# Mutational analysis of a minibinder against an archaeal NAC domain

The binder covers an exposed β-strand edge, the adjoining sheet face and a methionine- and leucine-rich helix on its target, the NAC-A/B domain of the nascent polypeptide-associated complex protein from Sulfolobus acidocaldarius. All structures and binding effects described here are computed, not measured.

Target sequence: PKQMKDLERMLGLKTEQLNAVKVTIELQDKILVIDNPVVVKMLAQGQEVFSVMGSAREESKQQQK

Starting binder, 88 residues: SFVFIFIGGKNPEPAFKYLLLVAAQDREHADEIYRNAAEQFGGPRALRRRLRAAVRRLRREGPPEARRFIEENRPFFERIIDRLERED

Folding the sequences together gives this model.
Amino acid sequence: PKQMKDLERMLGLKTEQLNAVKVTIELQDKILVIDNPVVVKMLAQGQEVFSVMGSAREESKQQQK
Amino acid sequence: SFVFIFIGGKNPEPAFKYLLLVAAQDREHADEIYRNAAEQFGGPRALRRRLRAAVRRLRREGPPEARRFIEENRPFFERIIDRLERED
């Protein structure tokens, strides 16, 4: 099978896979954590767009005020 | 749970092309990938419609390599995209 980057070139996508170890998404009432994600940066129409893929788990967010 | 998240940019077209690539590269998990991505794009039917449109556009207007990629994988794309609607 072809490497992912070769297939991306075939579709005219400008992409770079990032070597991320973790992605954290902080929501208003919780935190999503994706360990060992697949993160790809894509250049599209003058914009940088990121694709994040993996298994997410929820963590509680404490707000103390 | 497994997620696919697209961050940045207002134009979702690169996401749909990328979803075609990812599914073809990881056929064993393609159903899971598409079902998880569907939530970001308005549900399984909406994603199915957008993926079909992306396939059609690449076949009509894509460069030769992209058209070949679509034709080589066309039976697979038809199956996996059709399954997004939840079977019957």
């Amino acid at each position: 099978p072809k490497q992912m980057k070769d297939l991306e070139r075939m579709l005219g996508l400008k992409t770079e896979q990032l070597n991320a170890v973790k992605v954290t998404i902080e929501l208003q009432d919780k935190i999503l954590v994706i360990d060992n994600p697949v993160v790809v940066k894509m250049l599209a129409q003058g914009q940088e767009v990121f694709s994040v893929m993996g298994s997410a788990r929820e963590e509680s967010k404490q707000q103390q005020k | 749970s497994f997620v696919f998240i697209f961050i940045g940019g207002k134009n979702p077209e690169p996401a749909f092309k990328y979803l075609l690539l990812v599914a073809a590269q990881d056929r064993e998990h393609a159903d899971e990938i598409y079902r998880n991505a569907a939530e970001q794009f308005g549900g399984p039917r909406a994603l199915r419609r957008r993926l079909r449109a992306a396939v059609r556009r690449l076949r009509r207007e894509g460069p030769p390599e992209a058209r070949r990629f679509i034709e080589e994988n066309r039976p697979f794309f038809e199956r996996i995209i059709d399954r997004l609607e939840r079977e019957d």

In the starting model, the binder's first strand extends the target's sheet, with S1, V3, I5 and I7 forming backbone hydrogen bonds to target A56, G54, V52 and F50, respectively. Binder F6 and Y18 lie on the sheet face around target M42, while binder L21, L58, E65 and F69 gather around L7, M10 and L11 of the target helix. Each candidate is compared with the baseline, the best design so far.

## I5V

The first modeled mutation is I5V, and it appears to leave binding unaffected. Valine is one carbon smaller than isoleucine and also suits a strand, so it could preserve the backbone bond to target V52. The candidate cannot be placed reliably on the target, however, so this remains an inference. I5 stays.

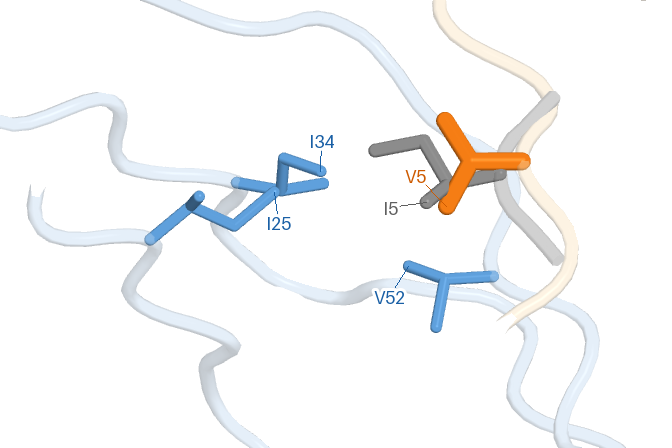
I5V near target I25, I34 and V52, with the old side chain in gray, the new one in orange and target residues in blue. Throughout, dashed lines are the polar contacts of just the one model drawn; only those that persist from model to model count as bonds in the text.

## V3E+Y18R

In silico, the affinity of V3E+Y18R improves over the baseline. Binder E3 keeps the backbone bond to target G54 and the contact with A56, but loses valine's contact with I34. In the binder's first helix, Y18 rests against target V40, M42 and S51, whereas R18 retains V40 and forms a salt bridge with target E8.

Arginine can lay its aliphatic stem on a nonpolar surface while its tip reaches an acid. This may explain the gain, although neither mutation is tested alone. Both enter the baseline.

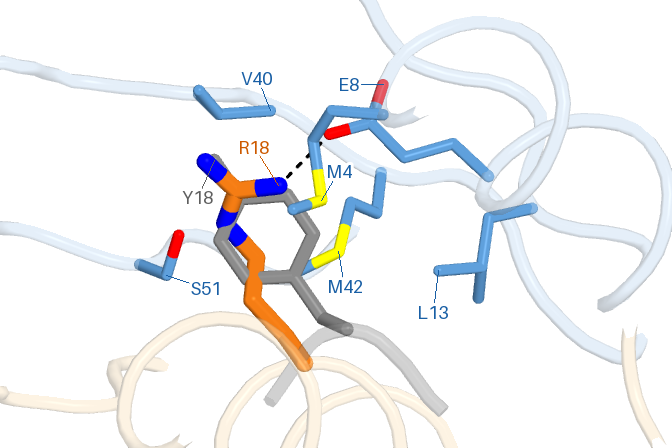
Y18R with target M4, E8, L13, V40, M42 and S51.

## N11D

Benchmarked against the baseline, N11D ranks about equally for predicted binding. This binder loop residue exchanges a hydrogen bond to target Q45 for a backbone hydrogen bond with target Q47. One polar contact seems to substitute for the other, and the mutation is not kept.

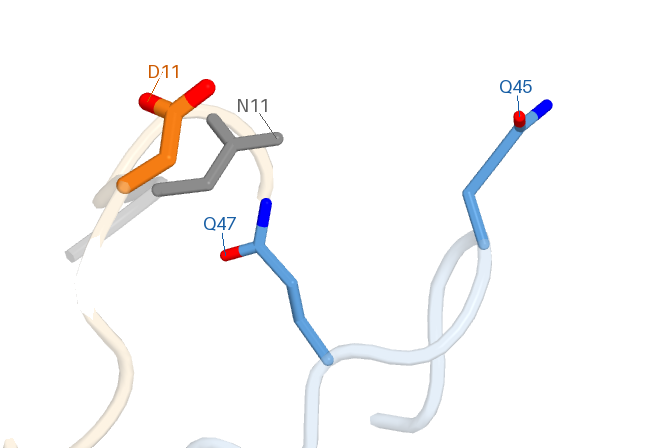
N11D beside target Q45 and Q47.

## K17L

Carrying K17L, the binder is predicted to bind like the baseline. K17, in the first helix, donates a hydrogen bond to the backbone of target L11. Leucine's side chain cannot do so and instead leans on target L13, apparently an even trade. K17 is retained.

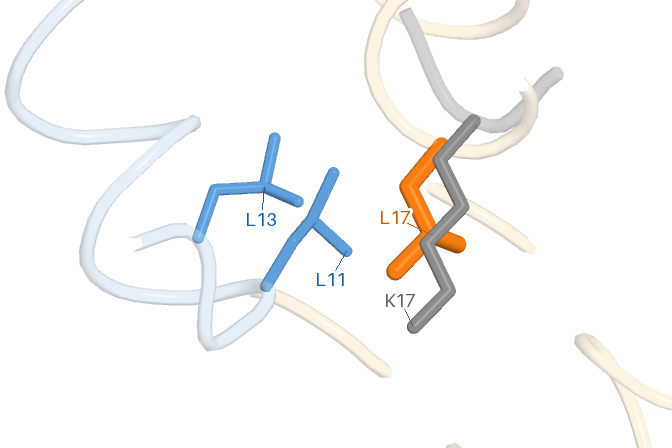
K17L with target L11 and L13.

## F69W

All told, F69W is expected to bind the target slightly more strongly. F69, in the binder's fourth helix, touches the target in the starting model but has no consistent contact in the current baseline. W69 reaches target L7, M10 and L11, suggesting that the larger indole ring better spans the gap to this hydrophobic patch. The mutation is carried forward.

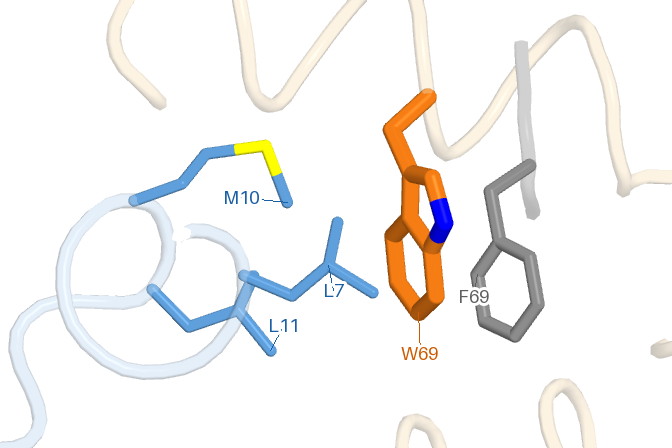
F69W with target L7, M10 and L11.

## F6P

With F6P, the modeled binder grips the target far worse. Binder F6 covers target M42 and V49 from between two residues that pair with the target strand, and the proline candidate has no dependable binding geometry. Proline lacks an amide hydrogen and restricts the backbone, so it probably distorts the pairing strand. The baseline is unchanged.

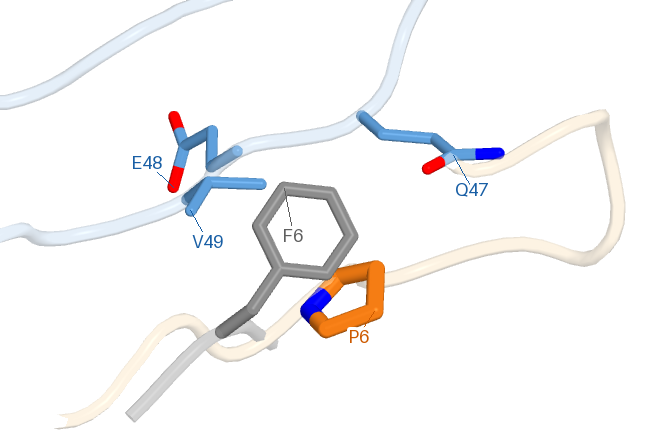
F6P near target Q47, E48 and V49, with the old binder superimposed on the new pose.

## L21Y+Q25W

Modeled together, L21Y+Q25W appears to impair binding. In the binder's first helix, L21 nestles among target M4, L7, E8 and L11, and Q25 meets M4 and L7. Y21 contacts target Q3, M4 and L7 and hydrogen-bonds to the backbone of Q3 and M4, while W25 touches only Q3.

Position 21 thus gives up target E8 and L11, and binder W69 also loses target M10. The larger rings may fit poorly against the target helix, though their effects cannot be separated. Neither is kept.

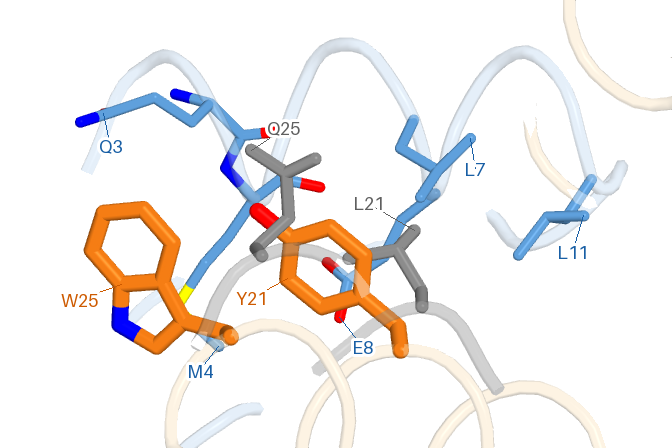
L21Y+Q25W with target Q3, M4, L7, E8 and L11.

## E3Y+G8A

The computed affinity of E3Y+G8A declines relative to the baseline. Binder Y3 preserves the contacts with target G54 and A56 and adds a hydrogen bond to target E58. In the binder loop, G8 grazes target V49, and A8 only brushes E48 and V49.

Nearby, binder G9 gains a backbone bond to target E48, while binder N11 loses its bond to target Q45. These mixed changes do not explain the decline or assign it to either mutation. Both are dropped.

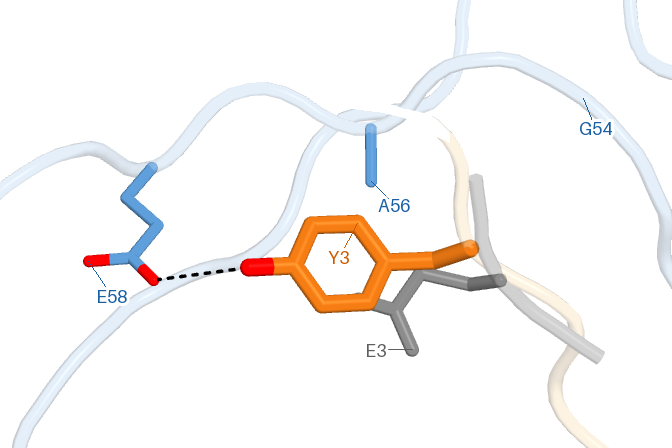
E3Y with target G54, A56 and E58.

## A66V

Against the baseline, A66V probably ranks lower for predicted binding. In the binder's fourth helix, valine adds target L11 to alanine's contact with M10, but the binder strand loses packing against target M53, A56 and I25. A β-branched residue is less suited to a helix and might shift how the binder sits. A66 stays.

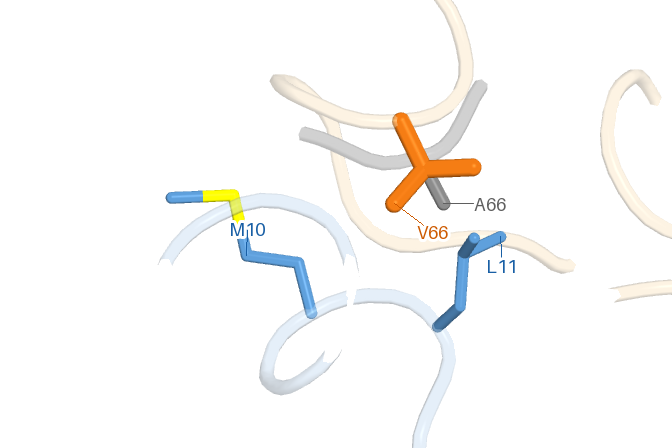
A66V beside target M10 and L11.

## F6A

Carrying F6A, the binder is expected to bind much as the baseline does. Alanine gives up the ring's packing against target M42 and V49 and only skims V49 and F50. The ring therefore seems dispensable, which supports a backbone explanation for the effect of F6P. The mutation is not adopted.

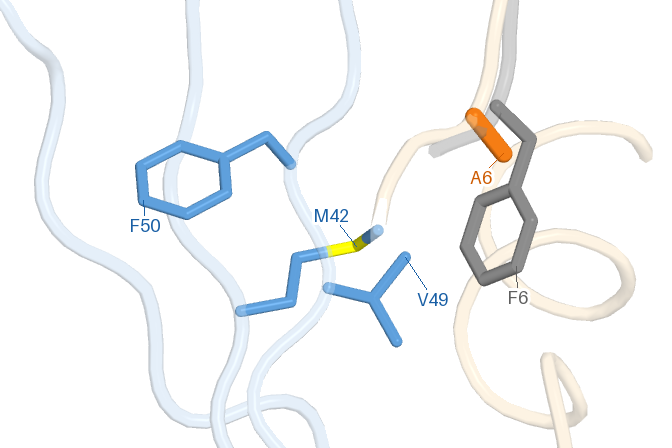
F6A with target M42, V49 and F50.

## F6P+K17D

Overall, F6P+K17D is predicted to bind more weakly. In the baseline, binder F6 contacts target M42 and V49, while binder K17 lies against target L11 and L13 and bonds to the L11 backbone. The candidate's placement is too uncertain to assign new contacts. Proline alone could account for the decline, so the effect of aspartate is unresolved. The pair is discarded.

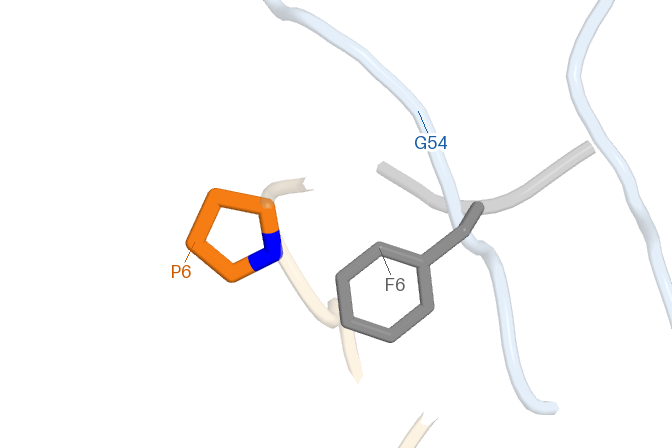
F6P and target G54, with the old binder overlaid on the new pose.

## E65L

With E65L, the binder's computed grip is about the same. Both side chains contact target M10 from the binder's fourth helix. Glutamate's methylene groups may already supply what packing this site offers, and E65 is retained.

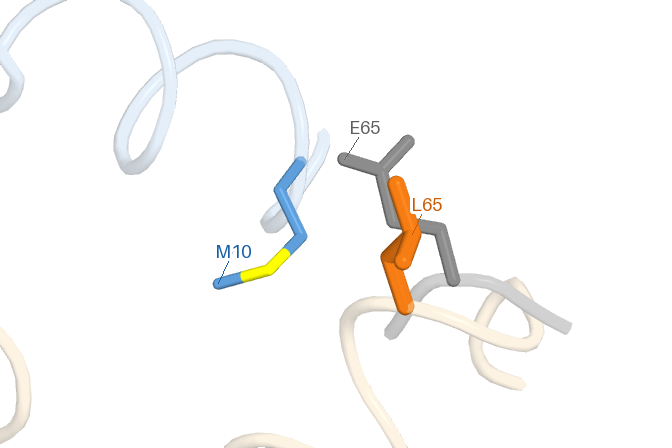
E65L beside target M10.

## I5L+L58W

The modeled change here is I5L+L58W, and binding appears essentially unaffected. Binder L5 keeps the backbone bond to target V52 but loses isoleucine's contact with target I25. In the binder's third helix, W58 meets target L11 just as leucine does, so the added bulk finds no new partner. Neither mutation is carried forward.

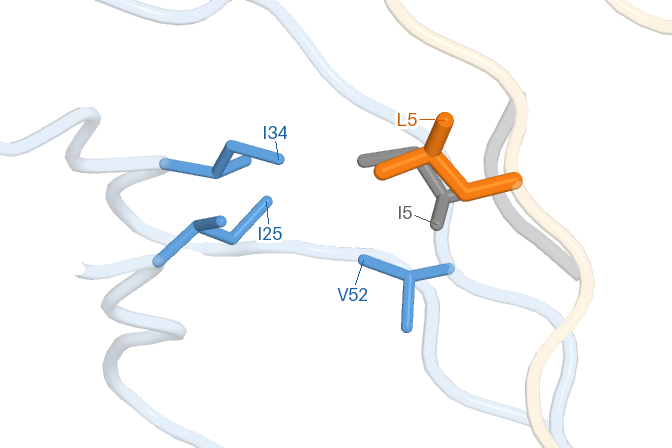
I5L with target I25, I34 and V52.

## P63S

In silico, P63S improves affinity slightly over the baseline. Proline and serine both make only glancing contact with target M10 from a binder loop, and binder F4 loses its contact with target M53. The contacts do not explain the gain, although a more flexible loop might help the adjacent helix settle. S63 joins the baseline.

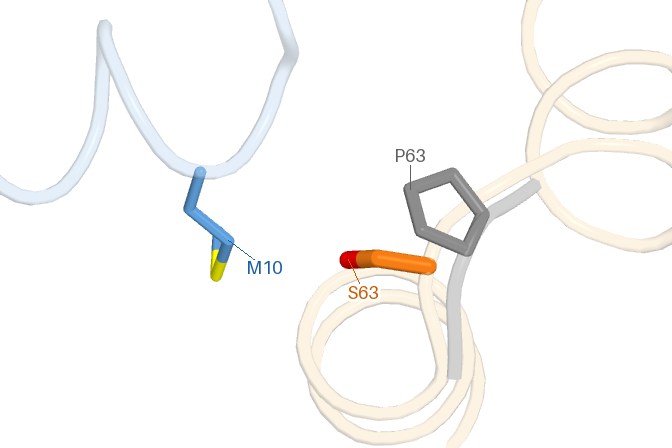
P63S near target M10.

## E65L revisited

Benchmarked against the updated baseline, E65L probably ranks lower for predicted binding. Position 65 again contacts target M10 with either residue, while binder P14 gains target V49 and binder F2 and N11 lose target G54 and Q45, respectively. Leucine shows no benefit in either background, and the cause of the possible penalty here is unclear. E65 stays.

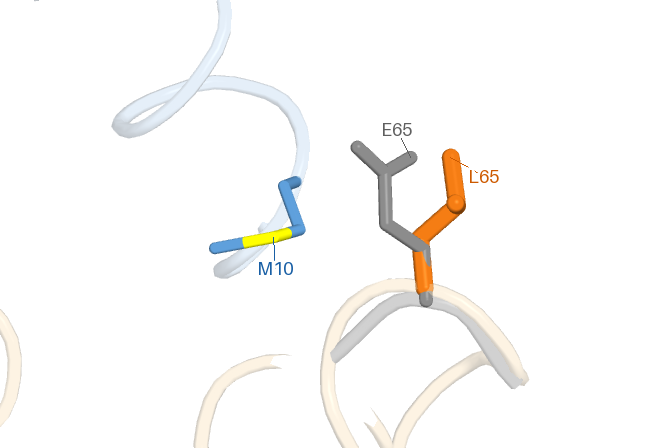
E65L with target M10.

## N36A

Carrying N36A, the binder is predicted to bind better than the baseline. Position 36, in the binder's second helix, has no persistent target contact before or after. Elsewhere, binder F4 trades target S51 for M53, and binder F6 picks up S51. Alanine favors helices more than asparagine does, so it may act indirectly by steadying the fold. The mutation is kept.

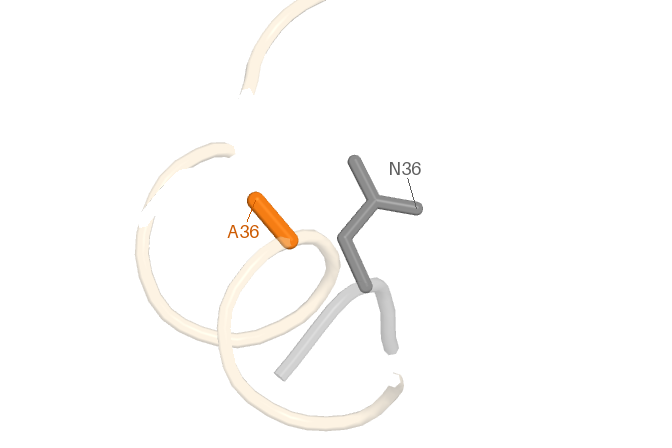
N36A, with no target residue close enough to be drawn.

## Final design and target preferences

The best design overall is V3E+Y18R+N36A+P63S+F69W. Its predicted binding is far better than that of the starting design, and its interface is modeled with moderate confidence.

Final sequence: SFEFIFIGGKNPEPAFKRLLLVAAQDREHADEIYRAAAEQFGGPRALRRRLRAAVRRLRREGSPEARRWIEENRPFFERIIDRLERED

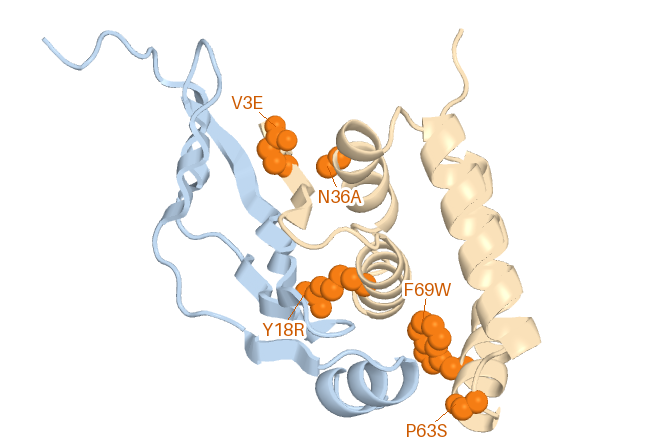
The final complex, with the target in pale blue, the binder in pale orange and side chains that differ from the start as orange spheres.

The predictions favor a regular binder strand whose positions 1, 3, 5 and 7 pair with target A56, G54, V52 and F50. Backbone geometry appears to matter more here than side-chain size: position 5 tolerates other aliphatic residues, and position 6 accepts alanine but not proline.

Around target L7, M10 and L11, the models favor fitted hydrophobic packing, with leucine at binder position 21, tryptophan at 69 and probably a small residue at 66. Beside this patch, they favor arginine at binder position 18, within reach of target E8, as tested together with glutamate at 3. Serine at binder position 63 and alanine at 36 also help, seemingly indirectly.

Extra bulk or hydrophobicity brings no predicted benefit in the candidates that place leucine at binder position 17 or 65 or tryptophan at 58. The predictions argue against the combinations L21Y+Q25W and E3Y+G8A and, most strongly, against proline within the pairing strand.